The surface we looked at had two characters: a stretch of aromatic and aliphatic side chains with exposed backbone between them, and a charged rim bearing several arginines. It belonged to our target, a bacterial prolyl-tRNA synthetase associated domain-containing protein.

Here was the target's sequence: MRDIYEFLEENEVGYERHDHEAVFTVEESKQLSPELEGASTKNLFLRDKKGSRHFLVTVQEDKQIDLKALSGKLDSSRLSFASTERLKTHLGIEPGSVSLLALANDHDKKVEAFIDKDIWQEDAILCHPLVNTSTLVIPRKDMEQFLEKTGHGVKLIEI

And here was our starting minibinder, 79 residues long: HIFDRNLEAFQDFLADSAPDFLEKQNKRGFSMAVLEFAYGMNIPKEEMKRVLAEAKRREKNPDLRKMIEAAEKFVDGLQ

Predicted structure:
């Protein structure tokens, strides 16, 4: 697994780092980072019924998710959260710190990445740098560059 | 009903995850995966405890029940 900060800096992806106590819930996140400017995001690592397709779906942090409705948006069979083994295999991380930045570990581009259009309306995106004790504020243009450098690109959906 | 939807999603996740967790006996990894699930589904702590209790009640495999119990204690300790 590659150091995410090394990747960001080598690829000229700008960010502002903010350290805080570990965050385990949406309520805790809101209490610790209320003044950061940008879209607060969360990431769902999902699989289709067969387990042959994997998705990283990024939405606003407090959004309620209907997996059945989302499956139609992704043109997928029934969606489920992917196992910890799948997370490690495809994104090289453990539970508790899933973010868009984990796509740097998907070298073969096997994970299909989708971003809710509402997130892309903000000037910056808030995400964890693969640990839950920091939050990065990444300008939208820098996140676009990140996704180009990983090879996934920006794919927007309306959720 | 939001509770029923969350329980169904958790049971799907549990079914995909159980073989690996049972093979490796990784209670801590399971508990962290439960938190990731709850965070992703925007499930408050008290509701996640209810989901875990119901999943435990339905679970017949004693080793998996023990993992759910460990996750219950882990979630309850988040204050």
């Amino acid at each position: 697994m590659r150091d995410i900060y090394e990747f960001l800096e080598e690829n000229e992806v700008g960010y502002e780092r903010h350290d805080h106590e570990a965050v385990f819930t949406v309520e805790e996140s809101k209490q610790l980072s209320p003044e950061l400017e940008g879209a607060s995001t969360k990431n769902l690592f999902l699989r289709d019924k067969k387990g042959s397709r994997h998705f990283l779906v990024t939405v606003q942090e407090d959004k309620q998710i209907d997996l059945k409705a989302l499956s139609g948006k992704l043109d997928s069979s029934r969606l489920s959260f992917a196992s910890t083994e799948r997370l490690k295999t495809h994104l090289g991380i453990e539970p508790g710190s899933v973010s868009l930045l984990a796509l740097a570990n998907d070298h073969d581009k096997k994970v299909e990445a989708f971003i809710d259009k509402d997130i892309w309306q903000e000037d910056a995106i808030l995400c964890h740098p693969l640990v839950n004790t920091s939050t990065l504020v990444i300008p939208r243009k820098d996140m676009e560059q990140f996704l180009e450098k990983t090879g996934h690109g920006v794919k927007l959906i309306e959720i | 009903h939001i509770f029923d939807r969350n329980l169904e999603a958790f049971q799907d996740f549990l079914a995909d995850s159980a073989p690996d967790f049972l093979e490796k006996q990784n209670k801590r990894g399971f508990s962290m995966a439960v938190l990731e699930f709850a965070y992703g589904m925007n499930i408050p702590k008290e509701e996640m405890k209810r989901v875990l209790a119901e999943a435990k009640r339905r679970e017949k495999n004693p080793d998996l029940r023990k993992m759910i119990e460990a996750a219950e204690k882990f979630v309850d300790g988040l204050q």

The binder's first helix presented acidic side chains to the target's R47, R78 and R86, while its second lay across the target's F24, F81 and P95. Every structure and outcome you will hear about came from a computer prediction, with nothing measured at the bench.

## Mutant 1: E36→D

We began in the binder's second helix, where E36 hydrogen-bonded to the backbone of target G96 and rested against V98. Shortening it to aspartate proved superior by the score, and the mutation was kept. D36 held the same hydrogen bond and now leaned on target P95, so the shorter reach probably suited this close approach.

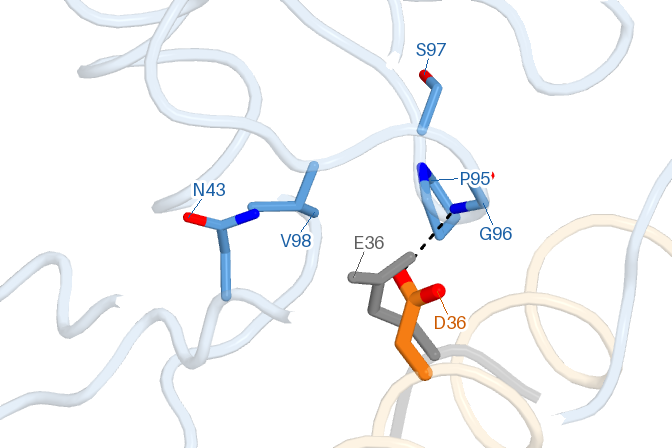
E36→D is shown with the old side chain in gray, the new one in orange, and target N43, P95, G96, S97 and V98 in blue. Only one of the repeated predictions is pictured each time, with dashes for its possible hydrogen bonds; the text goes by what most predictions agree on, which may be fewer bonds.

## Mutant 2: M32→V and M41→A

Next, two methionines in that helix were trimmed. M32 had touched target F24 and P95, and M41 had touched L67 and F81. The pair was inferior by the score and was dropped. V32 reached only P95 and A41 only F81. Lost hydrophobic contact was the likely cost, though we could not divide it between the mutations.

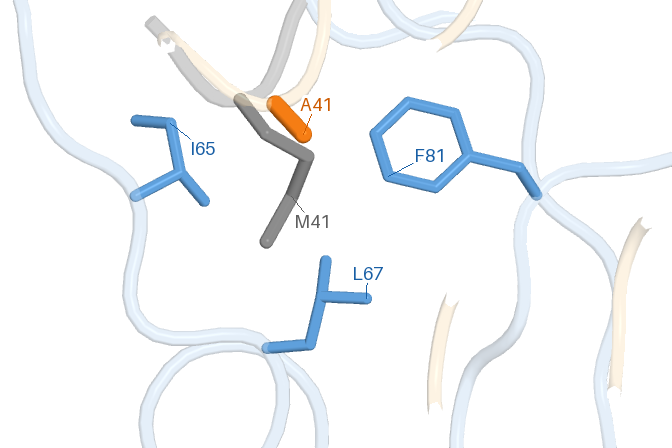
M41→A is shown beside target I65, L67 and F81.

## Mutant 3: A33→I

The binder's small A33, lying against target P95, became isoleucine. By the score, this was far inferior to the best design so far. I33 still met P95, but in the first helix F13 lost target A82, and D16 lost its packing against S83 and R86. The added bulk may have levered the binder away.

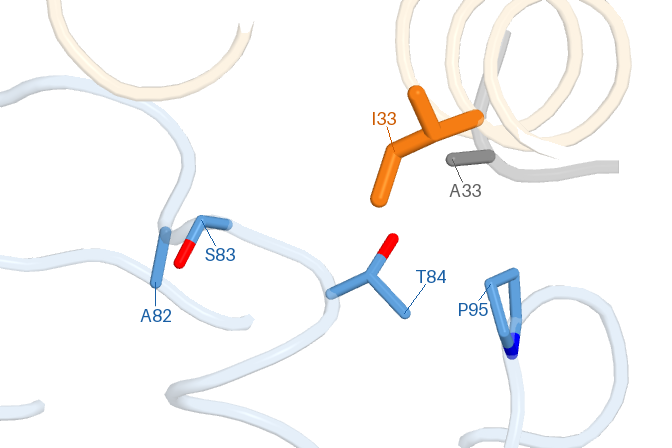
A33→I appears with target A82, S83, T84 and P95.

## Mutant 4: E8→R

What about reversing a charge? In the first helix, E8 formed a salt bridge with target R78. The arginine mutant came out about level, so E8 stayed. R8 lay against R78 despite their like charges, which suggested that the original bridge contributed little.

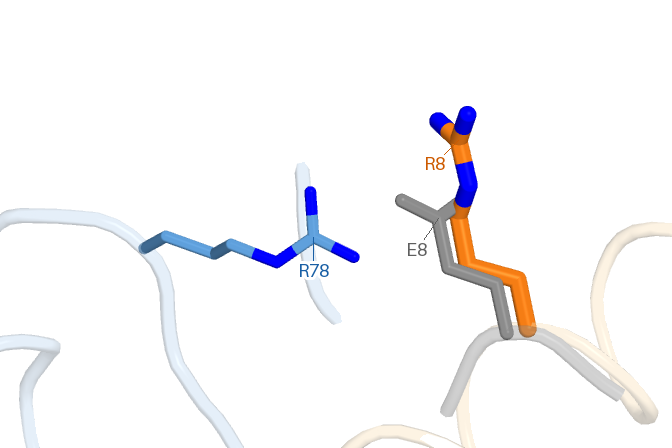
E8→R is shown next to target R78.

## Mutant 5: Y39→K

Lysine then replaced Y39, a second-helix residue that touched target T25, V26, K42 and E61 and hydrogen-bonded to E61. This mutant was superior by the score and became the best design so far. K39 retained the contacts with V26 and K42, including a backbone hydrogen bond to K42. Fewer contacts hardly explained a gain, although a positive charge near the acidic E61 may have helped.

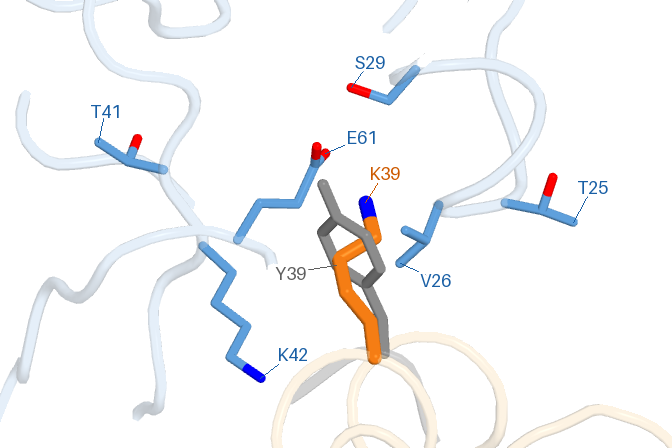
Y39→K is shown among target T25, V26, K42 and E61.

## Mutant 6: M41→R

We returned to the binder's M41, which sat against target L67 and F81, this time with arginine. The result was far inferior by the score. R41 kept F81 but lost L67, just as alanine had. This hydrophobic spot seemed to need a side chain that was both long and nonpolar.

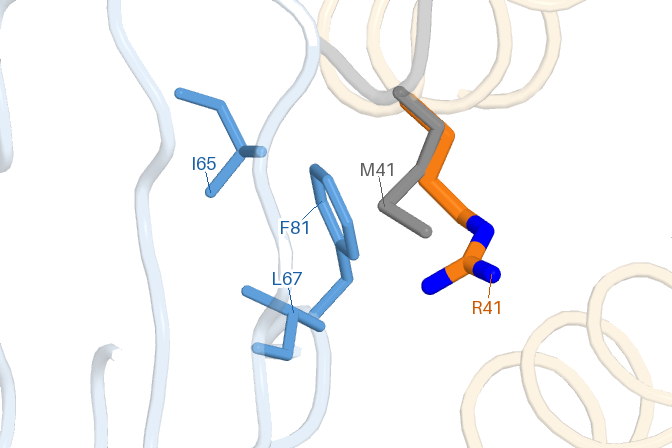
M41→R appears with target I65, L67 and F81.

## Mutant 7: D16→E

In the first helix, D16 formed salt bridges with target R47 and R86 and a hydrogen bond to the backbone of S83. Lengthening it to glutamate left the score essentially unchanged, and D16 was retained. E16 held only R47. New contacts elsewhere, including binder M41 against target I65, may have offset the losses.

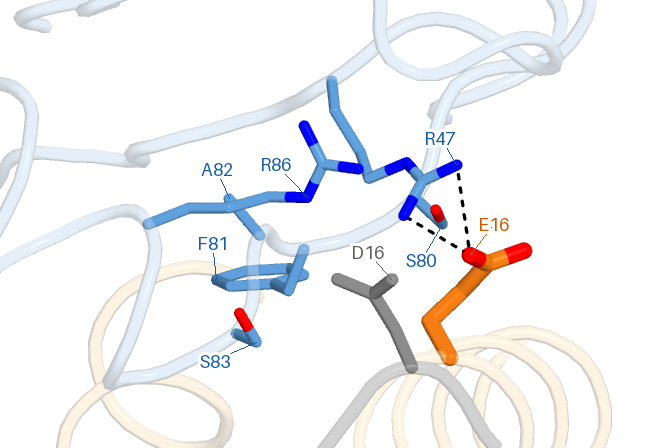
D16→E is shown with target R47, S83 and R86.

## Mutant 8: G40→Q

Near the end of the second helix, G40 made a backbone hydrogen bond to target K42. Putting glutamine there gave a far inferior mutant by the score. Q40 kept that bond and reached target N43, L44 and F81, but binder K39 lost its hold on K42, and M32 left target P95. Making room for a side chain apparently disturbed the rest of the helix.

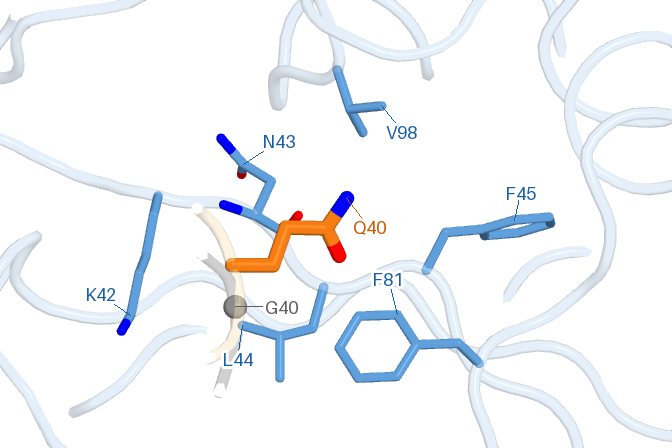
G40→Q is shown among target K42, N43, L44 and F81.

## Mutant 9: L35→V and D36→N

Two second-helix mutations came together here. L35 had touched target F24, while D36 had touched P95 and bonded to the backbone of G96. By the score, the combination was far inferior. V35 still met F24, but N36 lost the hydrogen bond and only grazed its surroundings. That pointed toward the missing carboxylate, a good partner for backbone amides, though neither mutation was tested alone.

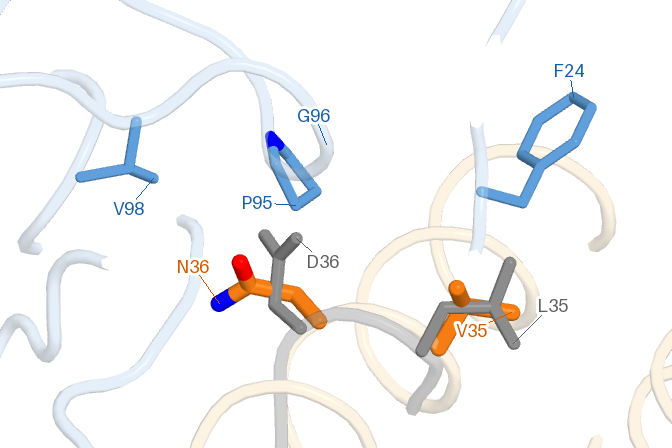
D36→N and L35→V appear with target F24, P95, G96 and V98.

## Mutant 10: H1→S and G29→V

H1, at the binder's tip, had no lasting target contact, and G29, in the second helix, only brushed target P95. With serine and valine in their places, the mutant was superior by the score, and both were carried forward. S1 remained uninvolved, while V29 settled against target T84 and P95. That added packing was the likelier explanation, but the pairing left it unproven.

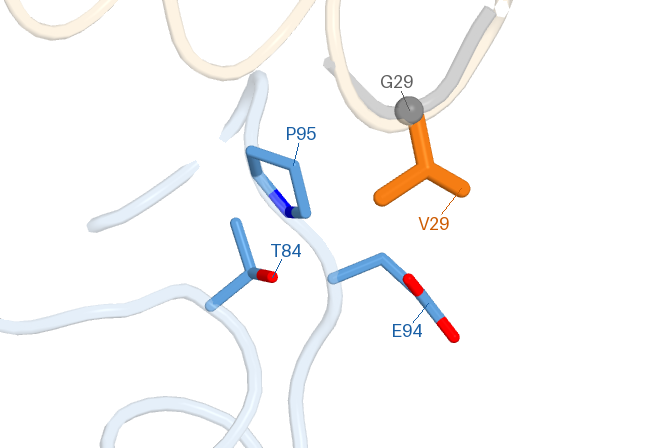
G29→V is shown beside target T84, E94 and P95.

## Mutant 11: F37→H

In the second helix, F37 lay against another phenyl ring, target F81. Histidine here was inferior by the score, so F37 stayed. H37 still touched F81, and the contacts alone did not explain the decline. Perhaps a smaller, more polar ring made a poorer hydrophobic partner.

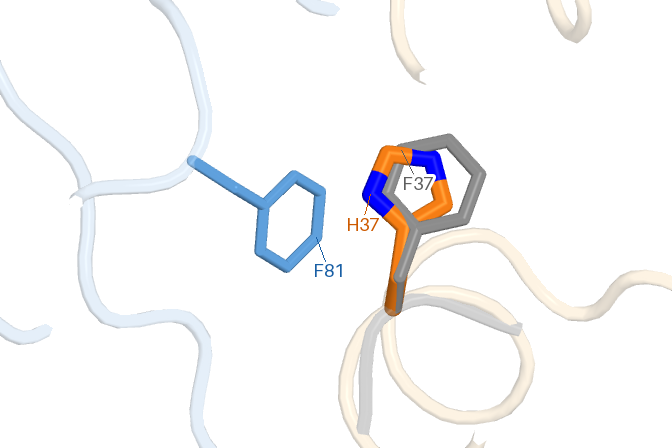
F37→H is shown against target F81.

## Mutant 12: K49→L

Over in the binder's third helix, leucine replaced K49, which made no consistent contact with the target. The score was much the same, and the mutation was set aside. L49 made no such contact either, presumably leaving the interface undisturbed.

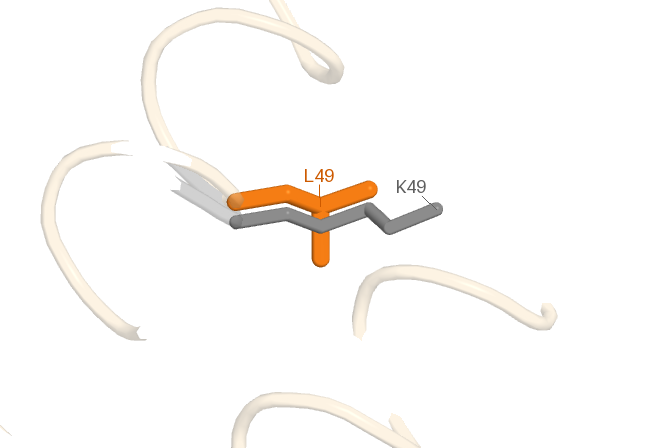
K49→L is shown with no target residue near enough to draw.

## Mutant 13: F21→R and L78→E

Two hydrophobic binder residues then became charged. F21, in the first helix, had touched target T84, and L78, in the tail, by now touched T25. This mutant roughly tied with the best design so far and was not kept. Neither new side chain stayed on the target. Those contacts were probably peripheral, or were offset by gains such as a hydrogen bond from binder D16 to target S83.

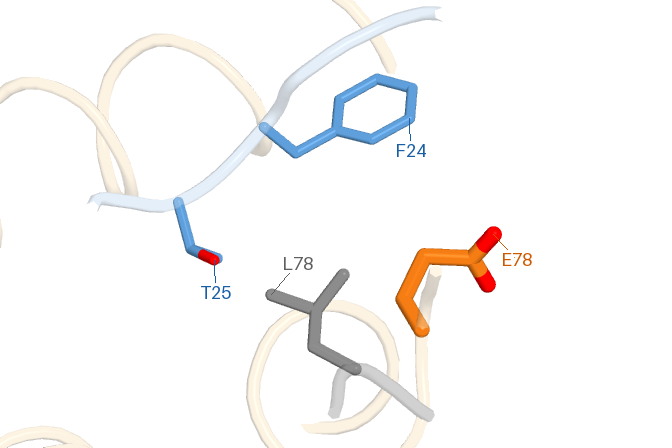
L78→E appears with target F24 and T25.

## Mutant 14: G40→Q and N42→W

Glutamine returned at G40, the backbone partner of target K42, now alongside tryptophan at the binder's N42. That loop residue had hydrogen-bonded to target Q64 and the backbone of D62. The score marked this pair as inferior.

Q40 again reached target N43, L44 and F81, adding a bond to the F45 backbone. W42 spread over target V26, S29, K30, E61 and D62 but gave up the asparagine's hydrogen bonds. Binder K39 again lost its backbone bond to K42, so the extra contact probably came at the expense of fit.

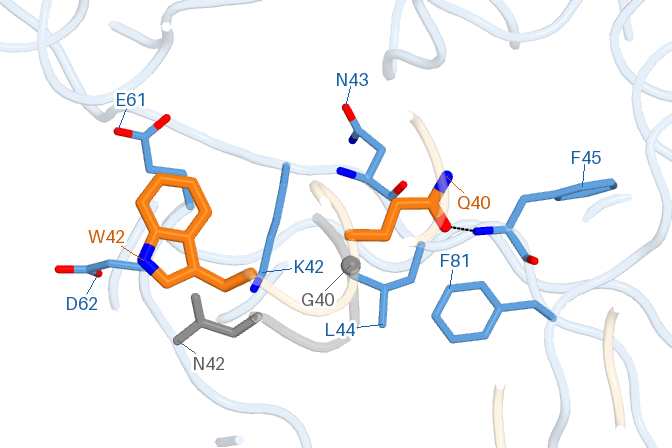
N42→W and G40→Q are shown among target K42, L44, F45, E61, D62 and F81.

## Mutant 15: S17→E

Back in the first helix, S17, resting on target S83, became glutamate. The two versions were comparable by the score, and serine remained. E17 kept S83 and added hydrogen bonds to the side chain and backbone of target T84. Such bonds may only have repaid the cost of drawing a charge away from water.

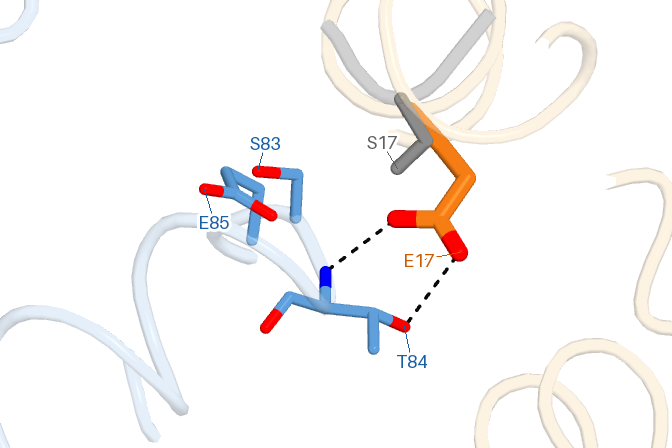
S17→E is shown beside target S83, T84 and E85.

## Mutant 16: D16→T and D20→Y

Two first-helix acids changed at once. D16 had engaged target R47, S83 and R86, while D20 had sat close to the like-charged E85. This mutant was far inferior by the score. Y20 lay against E85 without that repulsion, but T16 made no lasting contact, and binder F13, V29 and N42 also lost interactions. Losing the salt bridges was a plausible cause, although the bulky tyrosine could have contributed.

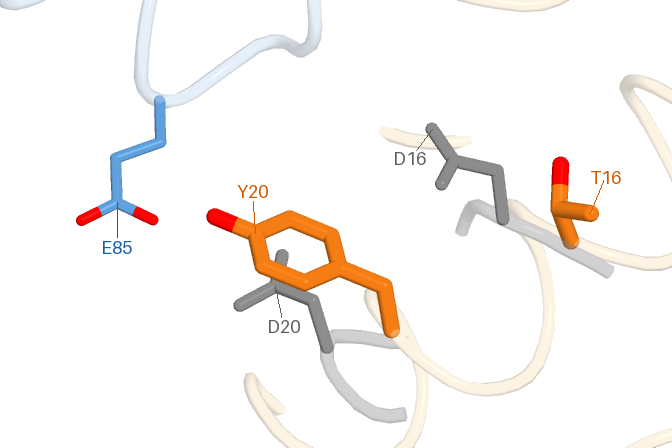
D16→T and D20→Y appear with target E85, with the old binder overlaid on the new pose.

## Mutant 17: M32→W

Tryptophan then took the place of the binder's M32, which touched target F24 and P95. The score hardly moved, and methionine stayed. W32 kept both contacts and added target G96, suggesting that the site had room for a large ring but little need of one.

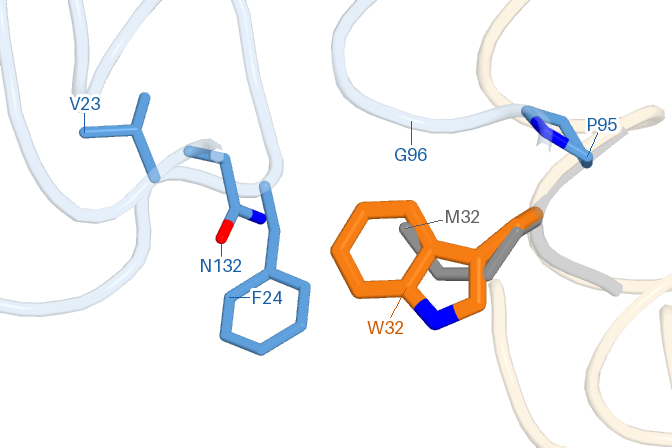
M32→W is shown among target V23, F24, P95, G96 and N132.

## Mutant 18: F13→Y and M32→V

The binder's F13, against target F81 and A82, gained a hydroxyl, while M32, against F24 and P95, again became valine. The result was on a par with the best design so far, and neither mutation was adopted. Y13 added target S83, and V32 lost F24. Unless tyrosine was compensating, position 32 was tolerant, hinting that M41→A had been the costlier half of mutant 2.

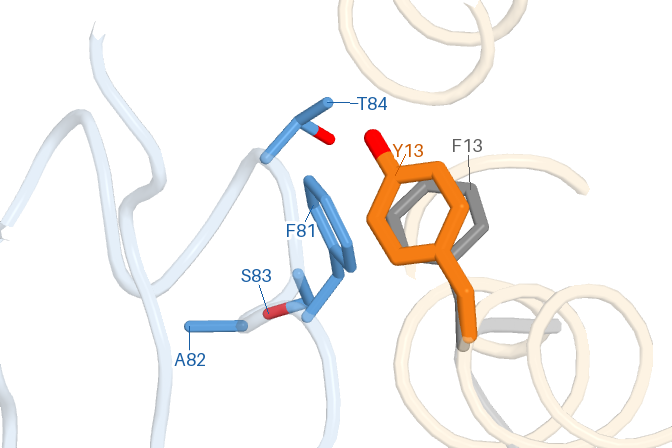
F13→Y appears with target F81, A82, S83 and T84.

## What the predictions favored

The overall best was mutant 10, carrying H1→S, G29→V, E36→D and Y39→K. It was far superior to the start by the score, and its interface was predicted with confidence.

Its sequence was: SIFDRNLEAFQDFLADSAPDFLEKQNKRVFSMAVLDFAKGMNIPKEEMKRVLAEAKRREKNPDLRKMIEAAEKFVDGLQ

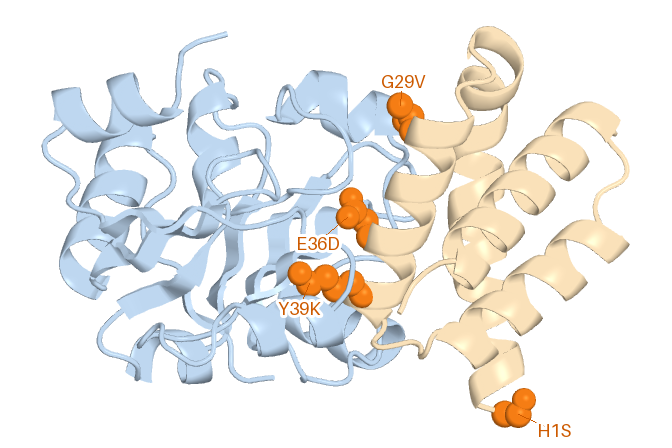
The whole final complex is shown with the target in pale blue, the binder in pale orange, and side chains that differ from the start as orange spheres.

So what did this target want? Along the binder's second helix, the predictions favored a close fit: a short acid at 36 for the backbone of target G96, alanine at 33, and glycine at 40. They favored nonpolar F37 and M41 against target F81, with the methionine also reaching L67. Lysine was preferred to tyrosine at 39, and in the final model it formed a salt bridge with target E61. Valine at 29 probably helped by covering target T84 and P95.

On the first helix, the predictions appeared to favor an acid at 16, facing target R47 and R86. Binder positions 8, 17 and 49 tolerated the changes tried, as apparently did 13, 21, 32 and 78.

The things to avoid were bulk at binder positions 33 and 40, polar replacements at 37 and 41, and probably removal of the acids at 16 and 36. Again and again, preserving that close fit seemed to matter more for predicted binding than adding contacts.